# An antibody Fv against an Enterobacterales DUF551 protein

The surface that this antibody Fv covered on its target, a DUF551 domain-containing protein from Enterobacterales, was built around short strands and the turn between them. It offered exposed backbone, a leucine and an aspartate, with hydrophobic and charged residues in the surrounding loops.

Target sequence: MNWTSVKFKMPETTKMISWFIVNTAKGVGVTTYSPLDGFSTTVFIDNSEYHGVEVTHWIPIPPPPAE

Starting Fv: VH: QVQLVQSGAEVKKPGASVKVSCKASGYSFLNQFIHWVRQAPGQGLEWMGRINPASGDTKYAPRLQDRVTMTRDTSTSTVYMELSSLRSEDTAVYYCARLATIDGVYWGQGTTVTVSS VL: DVVMTQSPLSLPVTLGQPASISCKSSQSFVDSDGRPGLNWFQQRPGQSPRRLIYEISKRDSGVPDRFSGSGSGTDFTLKISRVEAEDVGVYYCMQMTQYPLTFGQGTRLEIK

Backbone model:
């Protein structure tokens, strides 16, 4: 898995809202990204919701396994 | 308390440039894009472009992309919009805005730029 | 570019009566899930704009429930069920799905 820094580039998405795995000072979690808004400042880590949290890096969520 | 505070009014002559600042506070500056929107007197709103404060990446309205430049200073949480080769039709109030769908919408107070000979 | 066309451009309304503003786009502007990023903004005299509605029909925080949005495809509507004095101002639709982002021309709402 390769982390991408938000300072290098943002995700390339076609949806208004997409989920990403993100790195923060509070730990690794998930949040939403919009190509018009950027990353949400609300991040979910270990079933907890953190507000005002800066995202530093991201990884795409892989598609579900084929059945 | 999210705030976007813009620099003061400017008076310019045709052909000059103007650079408006927008200082952000109260949120994670690097994660949320800043948009610029202008409004000529008695006219509607015109989207000018936006900047990603983390990387500096920009998107500009095609009508303006030859004359507009957006930059940021991450150490001061400030974005800048520079418009060059000013014309009288560039007379407007210039707004910076955070237009986040979920995290809320916040506008700066506006900066009046007047272009007159 | 997606052109957003509002009607009417001027809307005099009697206090307490309903108001309705139309916004039509020149083309579809949906994302890959079929969602149009259609917003409505209000600008009161002498103030910065504020968002009322996002994603067609979702009210922003603090927006009274007398404001509602609807529509699909290329046709969208903002309704005010009972106009109040503080509703005077200019209303803009905006598409926020495809660059360049574009506003309608604005509808000036006035009390008769």
């Amino acid at each position: 898995m390769n982390w991408t820094s938000v300072k290098f580039k943002m995700p390339e998405t076609t949806k208004m809202i997409s989920w990403f795995i993100v790195n923060t000072a509070k730990g690794v979690g998930v949040t939403t990204y919009s190509p018009l808004d950027g990353f949400s400042t609300t991040v979910f880590i270990d079933n907890s919701e953190y507000h005002g949290v800066e995202v530093t890096h991201w990884i795409p969520i892989p598609p579900p396994p084929a059945e | 308390q999210v705030q976007l505070v813009q620099s003061g009014a400017e008076v310019k002559k045709p052909g000059a440039s103007v650079k408006v600042s927008c200082k952000a506070s109260g949120y994670s500056f690097l994660n949320q894009f800043i948009h610029w929107v202008r409004q000529a007197p008695g006219q509607g709103l015109e989207w000018m472009g936006r900047i990603n404060p983390a990387s500096g990446d920009t998107k500009y309205a095609p009508r303006l992309q030859d004359r507009v430049t957006m930059t940021r200073d991450t150490s001061t949480s400030t974005v800048y919009m520079e418009l060059s080769s000013l014309r009288s039709e560039d007379t407007a109030v210039y707004y910076c805005a955070r237009l986040a769908t979920i995290d809320g919408v916040y506008w700066g107070q506006g900066t009046t730029v007047t272009v007159s000979s | 570019d997606v052109v957003m066309t509002q009607s009417p451009l001027s809307l005099p309304v009697t206090l307490g009566q309903p108001a309705s503003i139309s916004c039509k786009s020149s083309q579809s502007f949906v994302d890959s899930d079929g969602r149009p990023g259609l917003n409505w903004f209000q600008q009161r005299p002498g103030q910065s704009p504020r968002r009322l509605i996002y994603e067609i029909s979702k009210r922003d925080s603090g927006v009274p429930d007398r404001f509602s949005g609807s529509g699909s495809g290329t046709d969208f509507t903002l309704k005010i069920s009972r106009v109040e004095a503080e509703d005077v101002g200019v209303y803009y639709c905006m598409q926020m799905t495809q660059y360049p982002l574009t506003f309608g021309q604005g509808t000036r709402l006035e009390i008769k």

Structures and outcomes were computed rather than measured, with each substitution's effect inferred from the predicted interface. Numbering is sequential along each chain, and "heavy" and "light" mark antibody residues. Each trial was compared with the parent, the best design up to that point.

## The central strands and their flanks

Trial 1 put valine in place of heavy Thr101, which hydrogen-bonded to target Asp37 through both side chain and backbone. For this variant, we'd expect stronger binding than the starting design's, and it became the parent. Valine kept the backbone bond and packed against target Ile17, Leu36 and Asp37. Exchanging a hydroxyl for a methyl probably suited these largely nonpolar neighbours.

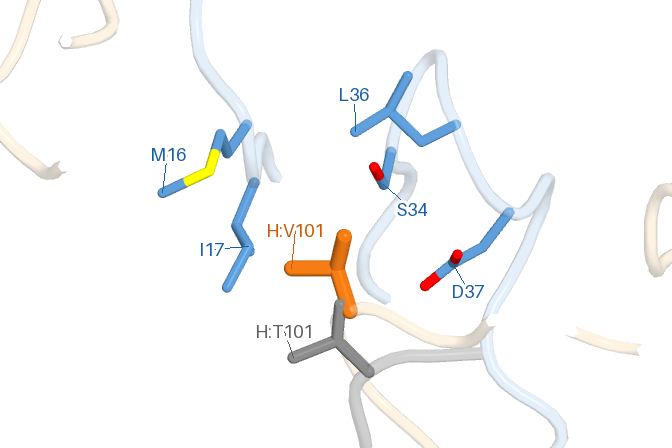
Valine (orange) in place of heavy Thr101 (gray), with target Met16, Ile17, Leu36 and Asp37 (blue). Here and below, any dashes link polar atoms that lie close in one sampled model; some don't hold up in repeat predictions, and the text doesn't count them.

Trial 2 combined serine in place of heavy Asn31 with isoleucine in place of heavy His35. Asn31 paired backbones with target Phe39, lay against target Glu54 and Val55, and hydrogen-bonded to the Val55 backbone; His35 bonded to the backbone of target Leu36. There was reason to expect much weaker binding. No reliable pose emerged, so lost hydrogen bonding at either site was only a possible cause.

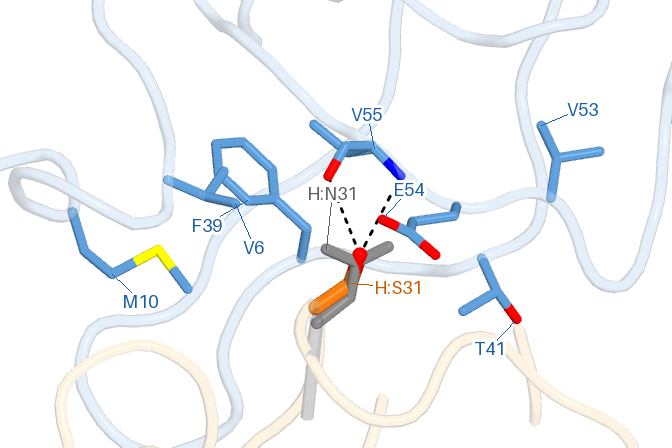
Serine in place of heavy Asn31, with target Phe39, Glu54 and Val55.

Trial 3 changed only the residue facing target Phe39, Glu54 and Val55, with methionine in place of heavy Asn31. The predicted complex was looser than the parent's, and its geometry was uncertain. Methionine lacks the amide that bonded to the target backbone, which may explain the loss.

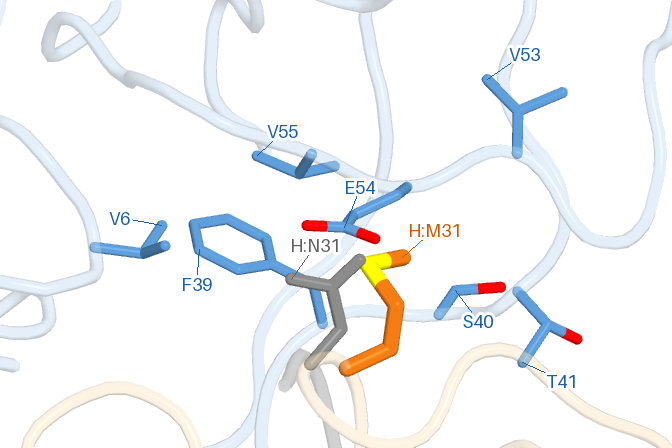
Methionine in place of heavy Asn31, with target Phe39, Glu54 and Val55.

Trial 4 put serine in place of light Arg35, which rested against target Met16. This binder was predicted to engage the target less tightly than the parent did. Its placement was unresolved, but serine was probably too short to supply the packing of arginine's long side chain.

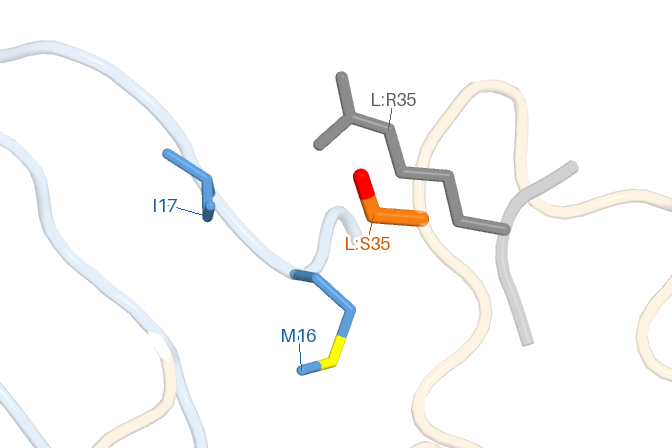
Serine in place of light Arg35, with target Met16 and Ile17.

Trial 5 put tryptophan in place of heavy Ala54, which touched target Val6. In the parent, this substitution shifted predicted binding very unfavorably. The complex could not be modelled with confidence; an indole may simply not fit where a methyl group met the target.

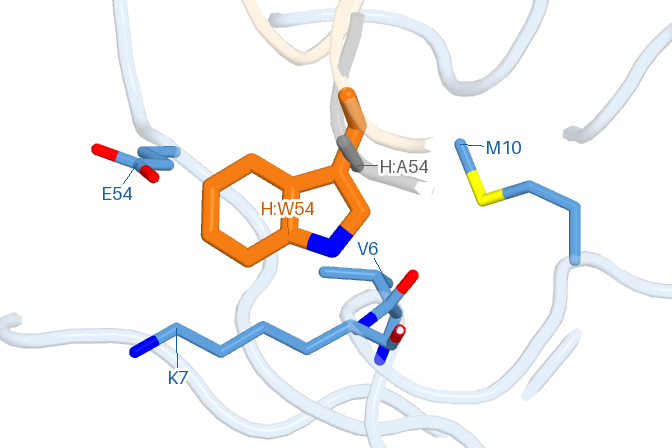
Tryptophan in place of heavy Ala54, with target Val6, Lys7 and Met10.

## Heavy CDR1 along the target backbone

Trial 6 paired isoleucine in place of heavy Asn31, the partner of target Phe39 and Val55, with methionine in place of heavy Phe33. Phe33 covered target Met10 and Pro35 through Gly38, pairing backbones with Asp37. The variant was predicted to be a far weaker binder and had no dependable pose. Losing the amide, the aromatic ring or both could have been responsible.

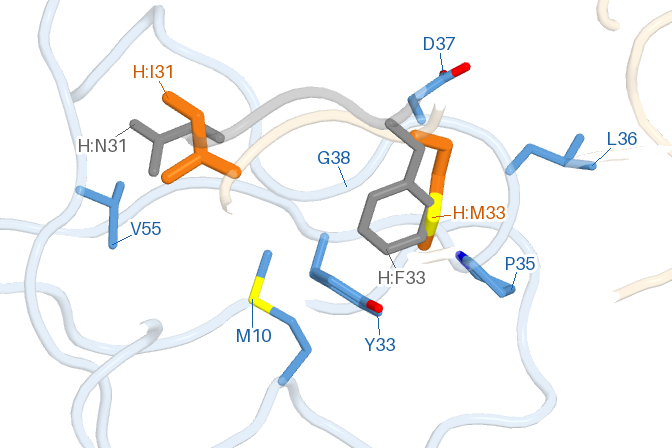
Isoleucine in place of heavy Asn31 and methionine in place of heavy Phe33, with target Met10, Pro35 through Gly38, and Val55.

Trial 7 put aspartate in place of heavy Ser28 and tyrosine in place of light Arg35. The serine hydrogen-bonded to the backbone of target Gly52 and Glu54, while the arginine contacted target Met16. For this variant, we'd expect much weaker binding than the parent's. The new contacts were uncertain, and possible repulsion between aspartate and target Glu54 could not be separated from the loss of arginine.

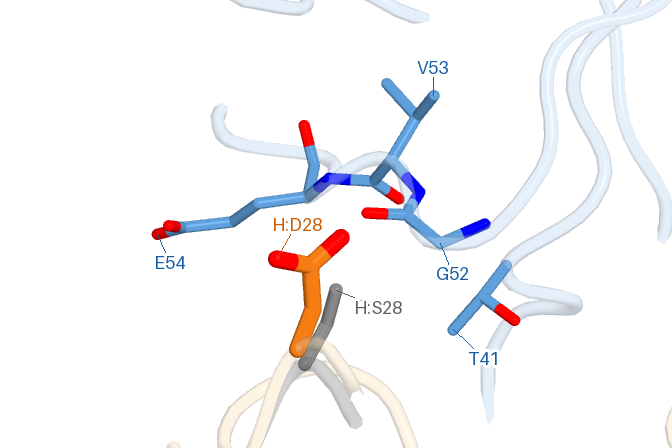
Aspartate in place of heavy Ser28, with target Gly52, Val53 and Glu54.

Trial 8 put valine in place of heavy Leu30, which grazed target Lys7, Met10 and Glu54, and tryptophan in place of heavy Asn31, which bonded to target Phe39 and Val55. There was reason to expect this pair to weaken binding greatly. No trustworthy pose resulted. A bulky ring replacing the amide was a plausible cause, though valine may have contributed.

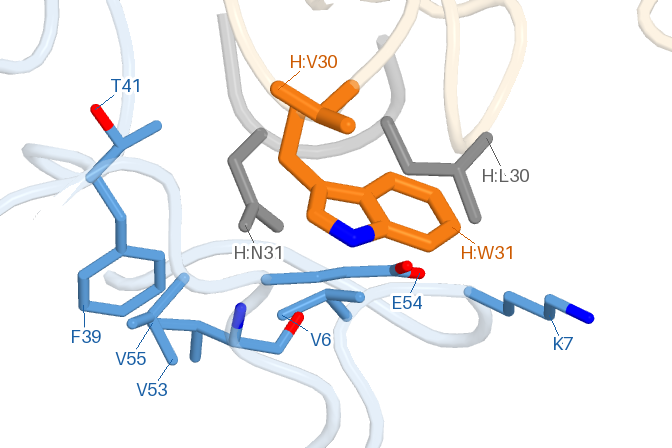
Tryptophan in place of heavy Asn31 and valine in place of heavy Leu30, with target Lys7, Phe39, Glu54 and Val55.

Trial 9 combined lysine in place of the same heavy Asn31 with leucine in place of heavy Ser55, which only skimmed target Val6, Lys7 and Phe8. The modelled complex was likely far looser than the parent's, with no settled arrangement. Lysine may have disrupted the backbone bonding, and leucine may have crowded the target loop.

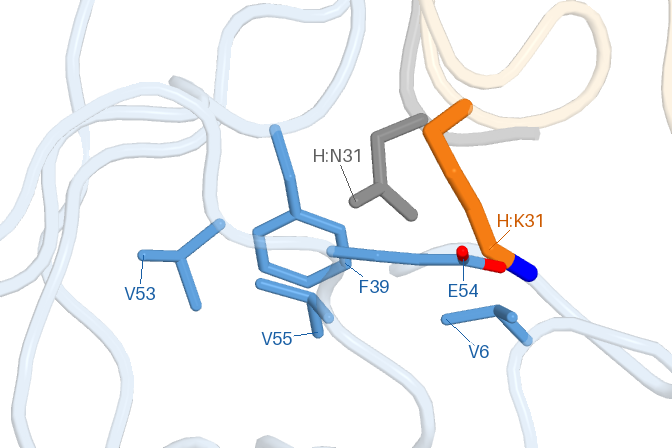
Lysine in place of heavy Asn31, with target Phe39, Glu54 and Val55.

## Heavy CDR3 beside target Asp37

Trial 10 put histidine in place of heavy Ala100, which had marginal contact with target Asp37. This binder was predicted to engage the target about as tightly as the parent, which was retained. Histidine reached target Asp37, Phe39 and Ser40 and bonded to the Phe39 backbone. However, heavy Val101 lost its packing against target Asp37, as did light Met96 against target Leu36, so gains and losses may have cancelled.

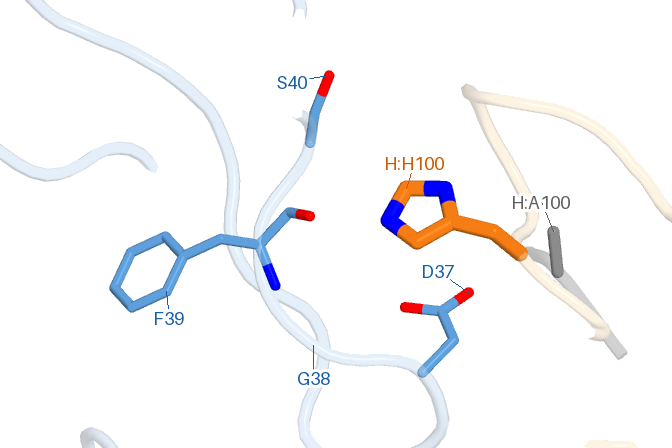
Histidine in place of heavy Ala100, with target Asp37 through Ser40.

Trial 11 put glutamate in place of heavy Val101, which sat against target Ile17, Leu36 and Asp37. The substitution shifted predicted binding unfavorably. Glutamate brought a negative charge close to target Asp37, probably trading hydrophobic packing for repulsion, consistent with valine also outranking the polar threonine.

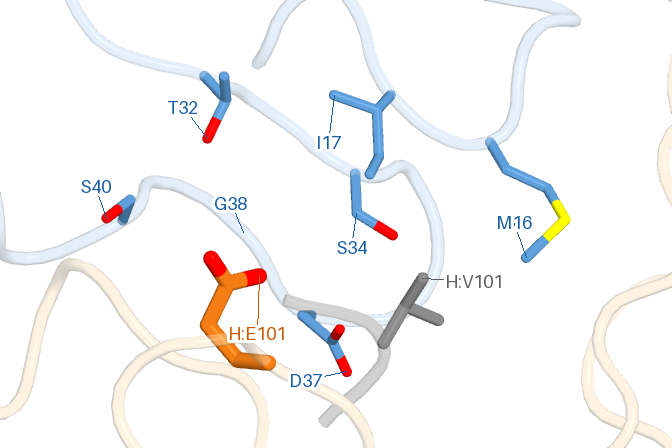
Glutamate in place of heavy Val101, with target Ile17, Ser34 and Asp37.

## Heavy and light loops around the centre

Trial 12 put aspartate in place of heavy Asn52, which contacted target Met10, and proline in place of light Gly37, which brushed target Met16. The variant was predicted to be a weaker binder. Both new residues packed against their respective methionines, but light Asp31 lost its contact with target Lys15 and its bond to the target Met16 backbone, and light Ser32 its bond to target Thr14. Proline may have reshaped that light-chain loop, although the added charge could also have mattered.

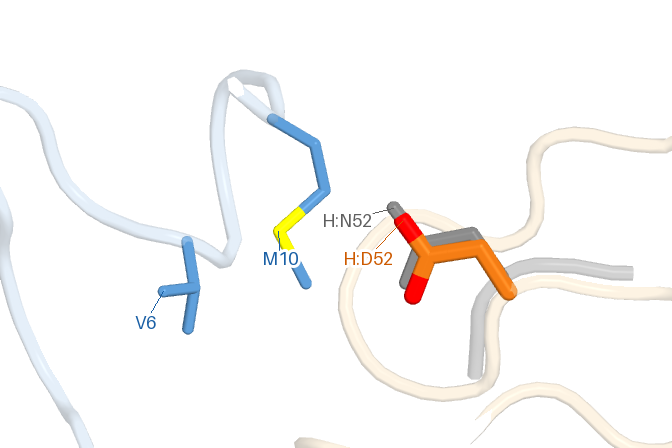
Aspartate in place of heavy Asn52, with target Val6 and Met10.

Trial 13 paired isoleucine in place of heavy Asn31 with phenylalanine in place of light Tyr99. The old side chains bonded to the target backbone at Val55 and Pro35, respectively, and the tyrosine also touched target Leu36. For this variant, we'd expect weaker binding than the parent's. Its pose was uncertain; each substitution removed a hydrogen-bonding group, and either could have been costly.

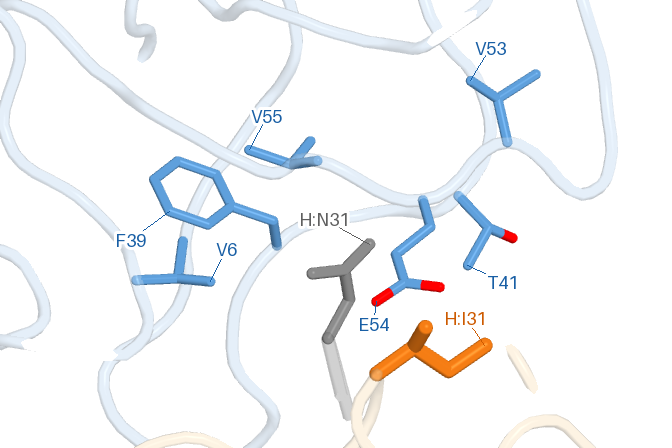
Isoleucine in place of heavy Asn31, with target Phe39, Glu54 and Val55.

Trial 14 put arginine in place of heavy Gln32 and alanine in place of heavy Ser55. The glutamine bonded to the target Phe39 backbone and touched target Thr41, while the serine hardly reached target Val6 through Phe8. There was reason to expect much stronger binding, and both substitutions were carried forward. Arginine kept glutamine's contacts and added a salt bridge to target Asp37, whereas alanine stayed peripheral. Light Asp33 also gained a salt bridge to target Lys15, although heavy Asp103 now lay near the like-charged target Asp37. Arginine's charge pairing was a plausible explanation, but neither substitution was tried alone.

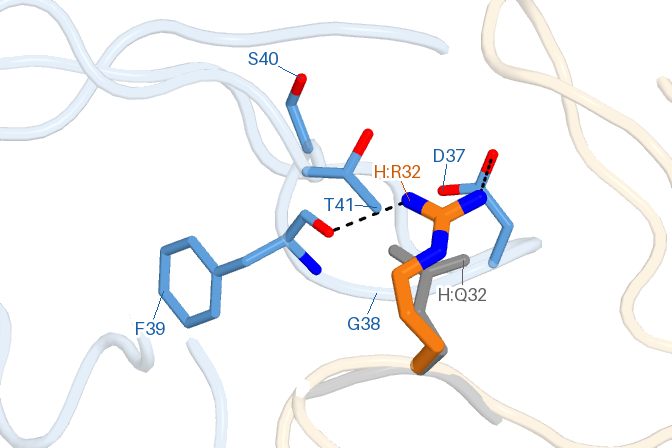
Arginine in place of heavy Gln32, with target Asp37, Phe39 and Thr41.

Trial 15 put alanine in place of heavy Ser28, which bonded to the backbone of target Gly52 and Glu54, and leucine in place of light Pro36, which grazed target Met16. This binder was predicted to engage the target more tightly and became the parent. Alanine still lay against target Glu54, without the hydrogen bonds, and leucine scarcely met target Met16. These contacts did not explain the gain.

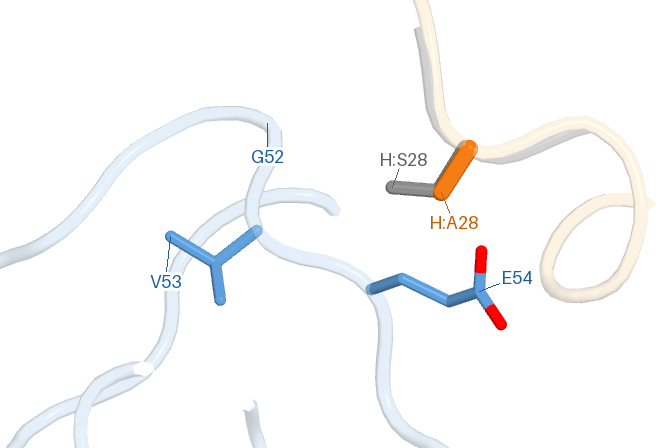
Alanine in place of heavy Ser28, with target Gly52, Val53 and Glu54.

Trial 16 put tyrosine in place of heavy Asn31, still nestled against target Phe39, Glu54 and Val55. The predicted complex was far looser than the parent's. Tyrosine touched only target Glu54, losing the hydrogen bonds to Phe39 and Val55, and heavy Ala54 lost contact with target Val6. Like the other replacements here, it apparently could not reproduce asparagine's combination of fit and hydrogen bonding.

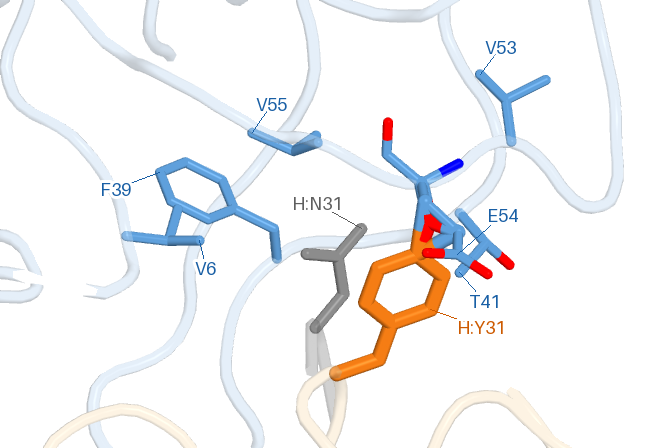
Tyrosine in place of heavy Asn31, with target Val6, Phe39, Glu54 and Val55.

Trial 17 put asparagine in place of light Ser32 and tyrosine in place of light Leu101; the old residues made glancing contact with target Lys15 and Leu36, respectively. Together, the substitutions shifted predicted binding very unfavorably. Asparagine bonded to target Thr14 and tyrosine packed against target Leu36, but heavy Asp103 lost its bond to target Ser40, and heavy Leu30 its contact with target Lys7. The larger side chains may have displaced the heavy chain, though the contacts did not clearly account for so large a drop.

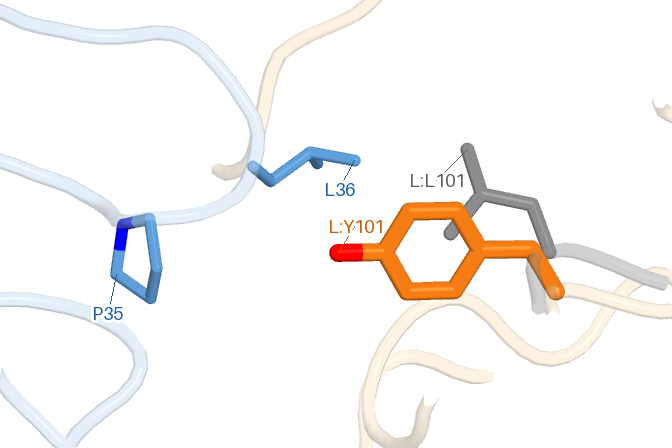
Tyrosine in place of light Leu101, with target Pro35 and Leu36.

## The whole interface

The best design came from trial 15, with a confidently modelled interface and predicted binding far stronger than the starting design's. It carried heavy Ala28, Arg32, Ala55 and Val101, together with light Leu36.

Final Fv: VH: QVQLVQSGAEVKKPGASVKVSCKASGYAFLNRFIHWVRQAPGQGLEWMGRINPAAGDTKYAPRLQDRVTMTRDTSTSTVYMELSSLRSEDTAVYYCARLAVIDGVYWGQGTTVTVSS VL: DVVMTQSPLSLPVTLGQPASISCKSSQSFVDSDGRLGLNWFQQRPGQSPRRLIYEISKRDSGVPDRFSGSGSGTDFTLKISRVEAEDVGVYYCMQMTQYPLTFGQGTRLEIK

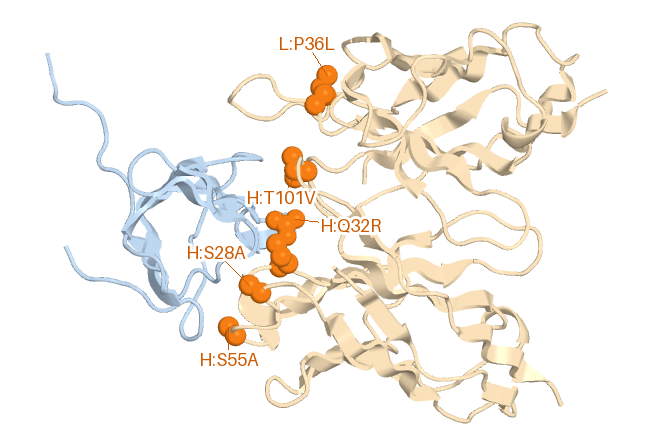
The final complex, with the target pale blue, the binder pale orange and side chains that differ from the start as orange spheres.

The predictions favored a binder that hydrogen-bonded to the target's exposed backbone. Asparagine at heavy 31 was the clearest preference, since every variant replacing it fared worse. Around target Asp37, the favored designs had arginine at heavy 32 for charge pairing and a compact hydrophobic residue at heavy 101 to meet target Ile17 and Leu36. Heavy Phe33, heavy His35 and light Tyr99 held the central turn, although none was varied alone. On the flanks, the predictions preferred a small side chain at heavy 54 and the reach of arginine at light 35. They argued against an acid at heavy 101, a bulky ring at heavy 54, and new local contacts that came at the expense of existing ones elsewhere.